# Editing an antibody Fv against a MerR family regulator

The target is a MerR family transcriptional regulator from Nitrospirota, possibly a single domain of it. The modelled site spans helices that mix hydrophobic and charged side chains, along with neighbouring strands and loops rich in acidic residues.

Target sequence: MPKSESIQRWVIYKQDDSGEEVCCLTLEGLARFSRLPLSSVRRMQEEGLISPMAGADRLFPQEMIRRIVKIERLRTQLQIDLGGVEVILRLLDRMELLERELAALRRERPFP

Starting Fv: VH: QVQLVQSGAEVKKPGASVKVSCKASGYTFTSYYIHWVRQAPGQGLEWMGYIPPSDGDTEYNQKFKDRVTMTRDTSTSTVYMELSSLRSEDTAVYYCARGRLLLFQLKYWGQGTLVTVSS VL: DVVMTQSPLSLPVTLGQPASISCRSSQSLQFDEDITFLHWFQQRPGQSPRRLIYKASSRSSGVPDRFSGSGSGTDFTLKISRVEAEDVGVYYCSQISVFSVTFGGGTKVEIK

Predicted structure:
């Protein structure tokens, strides 16, 4: 929950629940911090690979930088379009969920 | 109050593995990454990688990539760092530290865990 | 990879006198006019590192105002205006990027 904001070109500072300063980024900030062209990052948003924060339709959490760089790595290393990247990311998300469910079931097994 | 409490010192033989824990409290565990940084005796700080507790999708320093595994248990707010195939040069204090991707990182550090690797 | 070079490696100082520590990066750490990926850490003997300065010049909470950071681009300086006994320790500069963290080699401050 933000208690104060200061605005710069690409960055809006907020405070988190521990009182530490954090930042949110405009789409232009995402492009600059990820070192990618704005058009590339805008395309990722248009394809649904990144999304702004709920209630703040032009601001992104800084974690999207990590996601954007991973999207670009997949796109270039596999030489596929963003549609292919979306499928890969969706499959990876599903695998992670299944691994969590498997770990939870293993914890519930009776001990001999 | 933000705290990172690490497991106790360990003595290992070469070739073994060690798993150090870091229990976080005083904040929303999934809102921040946990970084691991080590320090050999008399030496500087060396970053090993981080783990985002929200998705567990780690980033490792290339030097350790083949030997390090970081995991988390969100139910206990605990991160683990396991280093395998230990060598004598892995003798160091291992720190966990709370951070994110940019600007305001590594403010809170654990107390450190001494791992000694000797024959 | 970004290489961080500190000087001096050892800095004996007299109590009450100023101290100055230099840090140089192999790549610019300046993102824009207000954002610099350079931080300073203090490690007192037998203790964990403590973040001292972030964004090149901003003091972390609880850090005395005798500590100041300056610099931009590739050249940065940490200054202690009047060294006190509690300032003994090793000081590290650090760059933090999306996928890596690099520390300088450290500067040991001692009272002579």
């Amino acid at each position: 929950m933000p208690k104060s904001e200061s605005i710069q070109r690409w960055v809006i500072y907020k405070q988190d629940d521990s009182g530490e300063e954090v930042c949110c980024l405009t789409l232009e900030g995402l492009a600059r911090f990820s070192r990618l062209p704005l058009s590339s990052v805008r395309r990722m948003q248009e394809e649904g690979l990144i999304s702004p924060m709920a209630g703040a339709d032009r601001l992104f959490p800084q974690e999207m930088i990590r996601r954007i760089v991973k999207i670009e790595r997949l796109r270039t290393q596999l030489q596929i379009d963003l549609g292919g990247v979306e499928v890969i990311l969706r499959l990876l998300d599903r695998m992670e969920l299944l691994e969590r469910e498997l770990a939870a079931l293993r914890r519930e097994r009776p001990f001999p | 109050q933000v705290q990172l409490v690490q497991s106790g010192a360990e003595v290992k033989k070469p070739g073994a593995s060690v798993k150090v824990s870091c229990k976080a409290s005083g904040y929303t565990f999934t809102s921040y990454y946990i970084h691991w940084v080590r320090q050999a005796p008399g030496q500087g700080l060396e970053w090993m990688g981080y783990i985002p507790p929200s998705d567990g999708d780690t980033e490792y320093n290339q030097k350790f990539k083949d030997r390090v595994t970081m995991t988390r248990d969100t139910s206990t707010s605990t991160v683990y760092m396991e280093l395998s195939s230990l060598r004598s040069e892995d003798t160091a204090v291992y720190y966990c530290a709370r951070g994110r991707l940019l600007l305001f990182q590594l403010k809170y550090w654990g107390q450190g865990t001494l791992v000694t690797v000797s024959s | 990879d970004v290489v961080m070079t500190q000087s001096p490696l050892s800095l004996p100082v007299t109590l009450g006198q100023p101290a100055s520590i230099s840090c140089r990066s192999s790549q610019s750490l300046q993102f824009d006019e207000d954002i610099t990926f350079l931080h300073w850490f203090q490690q007192r003997p037998g203790q964990s590192p403590r973040r001292l300065i972030y964004k090149a010049s901003s003091r972390s909470s609880g850090v005395p105002d005798r500590f100041s950071g300056s610099g931009s681009g590739t050249d940065f300086t940490l200054k202690i205006s009047r060294v006190e006994a509690e300032d003994v320790g090793v000081y590290y500069c650090s760059q933090i990027s999306v996928f890596s963290v690099t520390f300088g080699g450290g500067t040991k401050v001692e009272i002579k």

Binder residues are labelled HC (heavy chain) or LC (light chain) and numbered sequentially along each chain; unlabelled residues belong to the target. All structures and all effects of edits are inferred from computation rather than measured. Each design is made from, and compared with, the best one so far, called the template.

## 1. LC Y54R

LC Y54R seems to leave predicted affinity intact. The framework tyrosine only grazes E21, whereas arginine lies against it and forms a salt bridge. The charges are complementary, but the cost of desolvating them may cancel the gain. The template is unchanged.

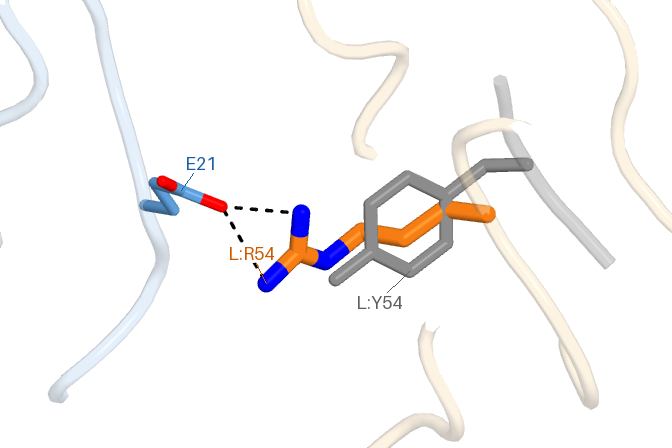
LC Y54R beside target E21, with the old side chain gray, the new one orange and the target blue. Here and below, any dashes link polar atoms that lie close in one sampled model; the text goes by what most predictions agree on, which may be fewer bonds.

## 2. HC Y27P

With HC Y27P, the Fv is predicted to bind much like the template. Neither residue at this CDR-H1 position makes a lasting target contact. Elsewhere, D16 trades its hydrogen bond with HC Y32 for a salt bridge with HC R100, possibly an even exchange. The edit is not kept.

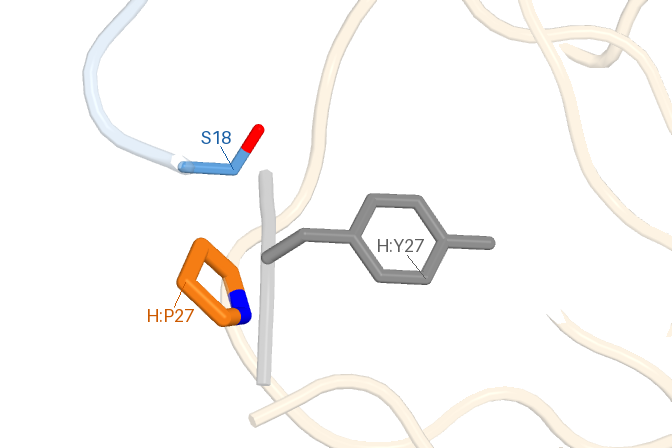
HC Y27P, shown with target S18.

## 3. HC Y32P

Applied to this binder, HC Y32P is predicted to be neutral for binding. The CDR-H1 tyrosine hydrogen-bonds to D16, while proline has no stable contact with the target. That bond therefore appears dispensable in this template, which nevertheless stays as it is.

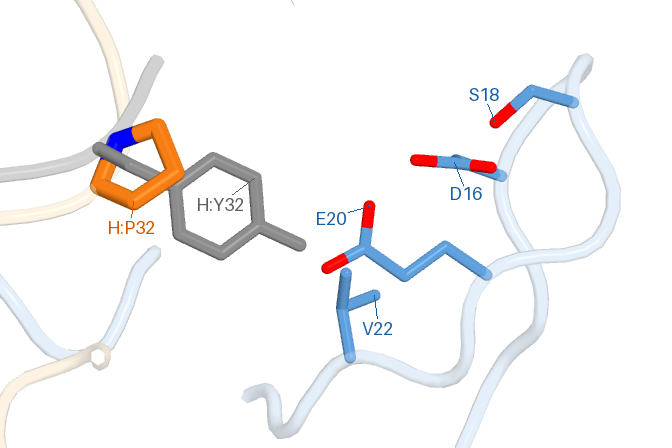
HC Y32P with target D16, S18, E20 and V22.

## 4. LC V98P

LC V98P seems to enhance modelled affinity. Valine and proline at this CDR-L3 position both rest against I65, so the new contacts arise elsewhere: LC F99 now also reaches I65, and HC L101 gains a backbone hydrogen bond to Q62. Proline restricts the backbone and may hold the loop in a shape that suits the target helix. This design becomes the template.

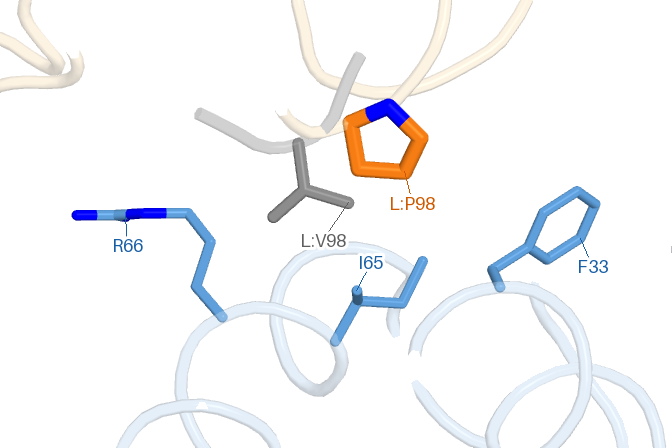
LC V98P with target F33, I65 and R66.

## 5. HC Y32K

With HC Y32K, the Fv is expected to bind more loosely. In the current template the tyrosine hydrogen-bonds to both D16 and E20; lysine makes a salt bridge to D16 alone. Since proline was tolerated here, albeit in the earlier template, lost hydrogen bonds are probably not the whole explanation. Confining and desolvating a flexible, charged side chain may carry its own cost. The tyrosine stays.

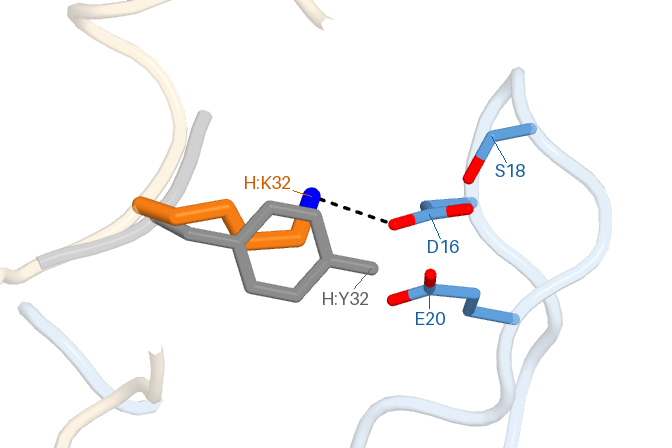
HC Y32K with target D16, S18 and E20.

## 6. HC F104E

HC F104E is predicted to have little effect on binding. The CDR-H3 phenylalanine lies against Y13 and E21, whereas glutamate merely brushes E20, E21 and V22. Replacing a ring with an acid near other acids might look costly, so the result suggests that this position contributes little. The edit is not carried forward.

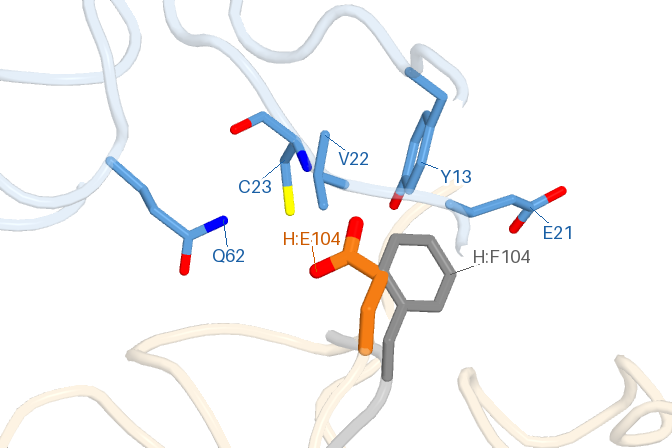
HC F104E with target Y13, E21, V22, C23 and Q62.

## 7. HC R100Y, HC F104I and LC F31W

Together, HC R100Y, HC F104I and LC F31W seem to raise predicted affinity. In CDR-H3, HC Y100 replaces a salt bridge to E63 with a hydrogen bond and packs against both Q62 and E63. HC I104 gives up the contacts with Y13 and E21. In CDR-L1, LC F31 touched W10, R32 and F33; the tryptophan sits against F33 and R35 and makes a backbone hydrogen bond to R32.

Elsewhere, HC R98 switches its salt bridge from E20 to D17, HC K107 meets S18, and LC D32 hydrogen-bonds to W10. HC L101 loses its bond to Q62 and its contact with E63. The new aromatic packing may outweigh the losses, but this design alone cannot assign credit. All three edits enter the template.

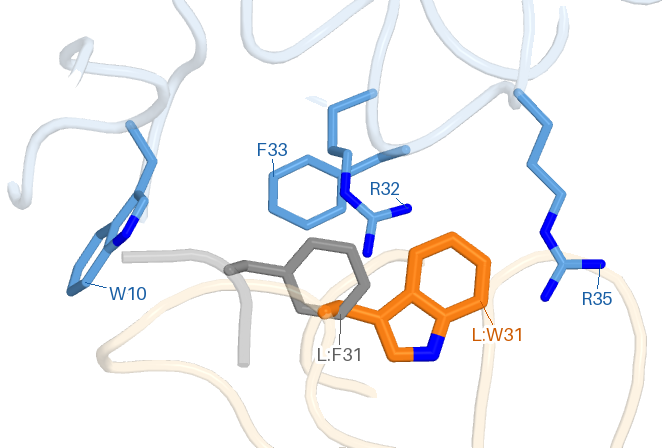
LC F31W with target W10, R32, F33 and R35.

## 8. LC I35L

With LC I35L, the Fv is predicted to bind more tightly. Both isomers at this CDR-L1 position contact W10 and F33, so the contacts do not explain the gain. Leucine branches farther from the backbone and may fit the two aromatic rings more comfortably. The edit is kept.

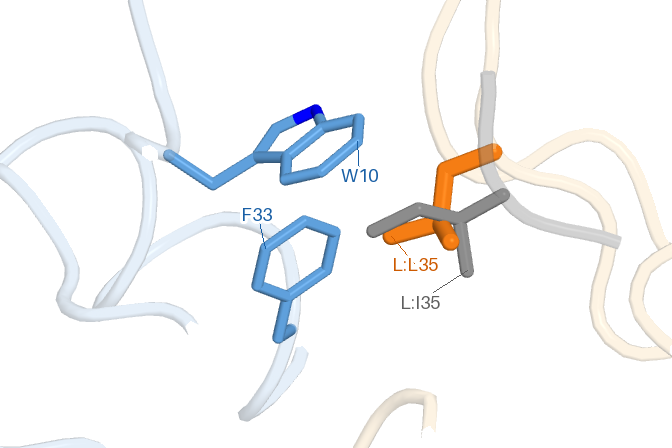
LC I35L with target W10 and F33.

## 9. LC F99N

Applied to this template, LC F99N is predicted to be detrimental to binding. The CDR-L3 phenylalanine covers I65, R66 and V69, while asparagine holds on to none of them. A small polar amide is probably a poor substitute for a ring on this largely hydrophobic helix face. The phenylalanine is retained.

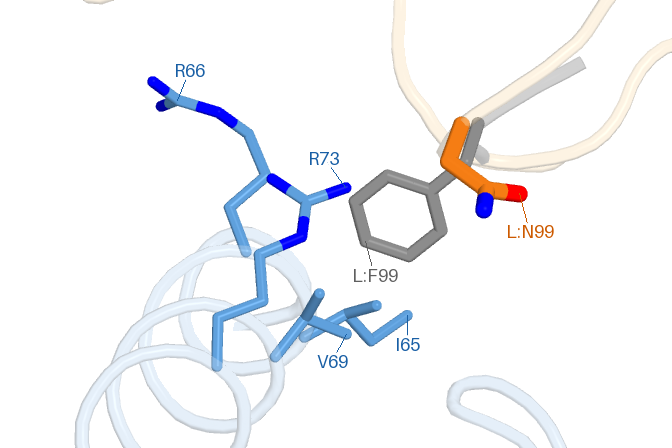
LC F99N with target I65, R66, V69 and R73.

## 10. HC R98H, HC L103Y and HC K107S

The combination of HC R98H, HC L103Y and HC K107S seems to diminish computed affinity sharply. All three lie in CDR-H3. Histidine loses the arginine's salt bridge to D17, and serine loses the lysine's salt bridge to E20 and its contact with S18. HC Y103 still meets E21 and C23, exchanges W10 for I12, and adds a hydrogen bond to E21.

HC Y32 also lets go of D16 and D17, and HC L102 of C23. Removing two positive charges from beside an acidic stretch is a plausible cause, although the edits cannot be separated. None is kept.

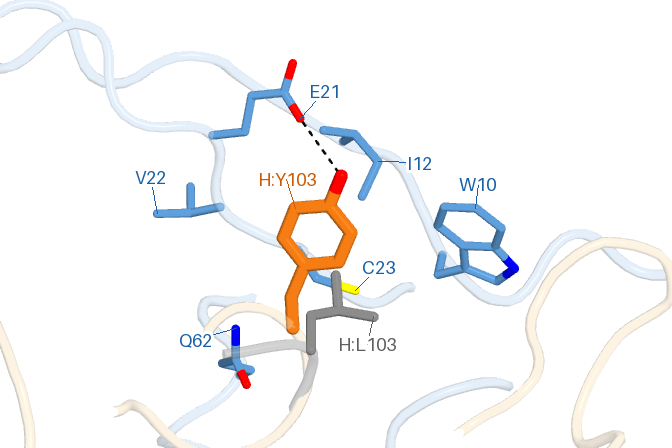
HC L103Y with target W10, I12, E21 and C23.

## 11. HC Y50G

With HC Y50G, the Fv is expected to bind far more loosely. The CDR-H2 tyrosine only skims R66 in the template, and glycine makes no lasting contact, yet the whole binder shifts on the target. HC Y32 loses D16 and D17, and HC R98 loses its bridge to D17, while HC L103 picks up Y13 and LC L35 picks up V11. The tyrosine may support the surrounding loops, a role that tiny, flexible glycine is unlikely to fill. The template stands.

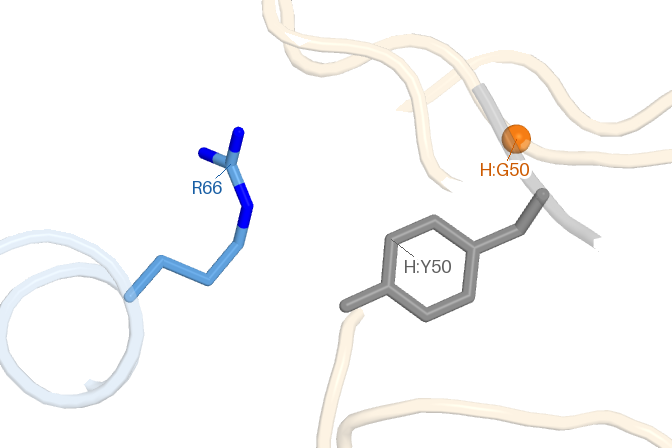
HC Y50G with target R66.

## 12. HC Y100R

HC Y100R is predicted to be unfavorable for binding. This reversal of one edit from design 7 restores the salt bridge to E63 but removes the ring's packing against Q62 and E63. HC L101 regains its earlier contacts with those residues. Meanwhile, the hydrogen bonds from HC Y32 to D17 and from HC Y33 to R66 disappear, as does the contact of HC K107 with S18.

The comparison isolates a benefit of tyrosine, probably because it combines packing with a hydrogen bond. HC Y100 stays.

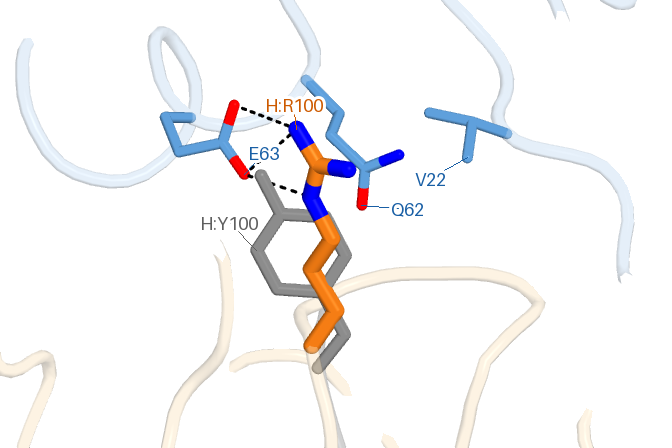
HC Y100R with target V22, Q62 and E63.

## 13. HC Y50L, LC D34E and LC L35I

Together, HC Y50L, LC D34E and LC L35I seem to lower modelled affinity. HC L50 grazes R66 as the tyrosine did, and LC E34 keeps the aspartate's contact with W10. LC I35 touches W10 but no longer F33. HC E59 gains a salt bridge to R66 and LC F99 reaches S34, while HC Y32 loses D16 and D17 and HC Y33 loses its hydrogen bond to R66.

Undoing the edit of design 8 probably contributes, though the other two edits may share responsibility. All three are discarded.

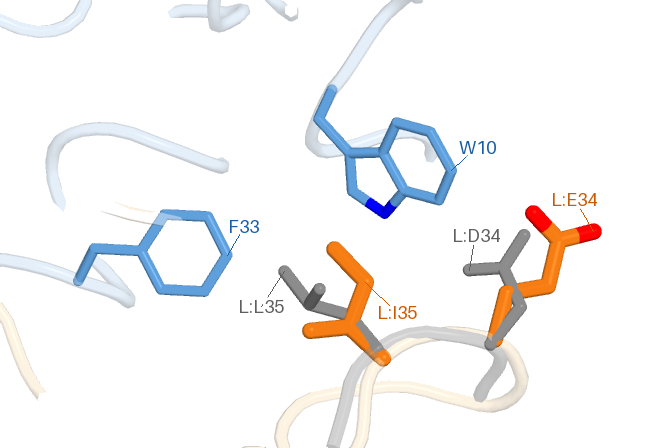
LC L35I and LC D34E with target W10 and F33.

## 14. HC Y100E

With HC Y100E, the Fv is predicted to bind much more weakly. Glutamate hydrogen-bonds to Q62 but loses the tyrosine's packing and its bond to E63. HC Y32 loses its bond to D17, and HC L101 its contact with R66. A new contact between LC W31 and R32 does not compensate, nor does the separation of the like charges of HC R72 and target R100.

Arginine and glutamate both lack the ring, but glutamate also brings negative charge near E63, which may explain its larger penalty. The edit is not kept.

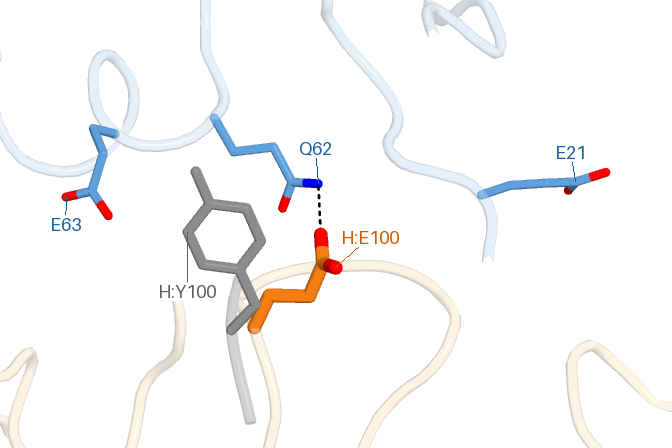
HC Y100E with target E21, Q62 and E63.

## The resulting Fv and what the target wants

Design 8 is the best overall, carrying HC R100Y, HC F104I, LC F31W, LC I35L and LC V98P. Its predicted binding is far better than that of the starting Fv, although confidence in the modelled interface is only moderate.

Final Fv: VH: QVQLVQSGAEVKKPGASVKVSCKASGYTFTSYYIHWVRQAPGQGLEWMGYIPPSDGDTEYNQKFKDRVTMTRDTSTSTVYMELSSLRSEDTAVYYCARGYLLLIQLKYWGQGTLVTVSS VL: DVVMTQSPLSLPVTLGQPASISCRSSQSLQWDEDLTFLHWFQQRPGQSPRRLIYKASSRSSGVPDRFSGSGSGTDFTLKISRVEAEDVGVYYCSQISPFSVTFGGGTKVEIK

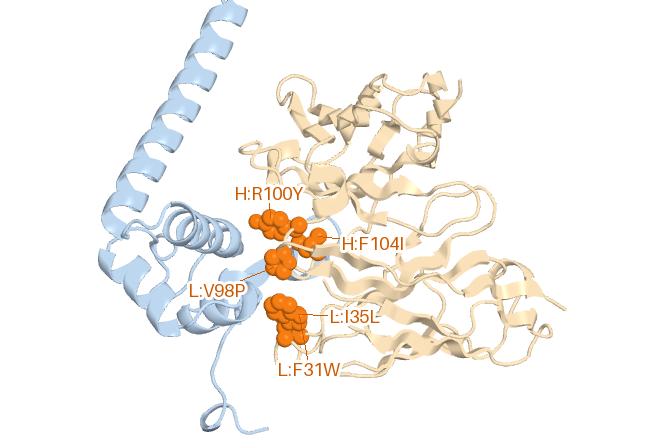
The final complex, with the target pale blue, the binder pale orange and the side chains that differ from the start as orange spheres.

On the helix running from Q62 to V69, the predictions favor rings: tyrosine at HC 100, proline at LC 98 and phenylalanine at LC 99. Against W10 and F33 they prefer leucine to isoleucine at LC 35. LC W31 and the leucines at HC 101 to 103 extend the packing, though their individual contributions are untested.

Around this core, the model pairs HC R98 and HC K107 with D17 and E20, and the acidic residues of CDR-H2 with R66, K70 and R73. A new salt bridge is not enough in itself, since those introduced at LC 54, HC 32 and HC 100 bring no predicted gain. HC 27 and HC 104 appear tolerant of change.

The predictions argue against a charged residue at HC 100, especially an acid, against lysine at HC 32 or a small polar residue at LC 99, and against the combined CDR-H3 change that removes HC R98 and HC K107. They also favor keeping tyrosine at HC 50 and avoiding glycine there, however little that position touches the target.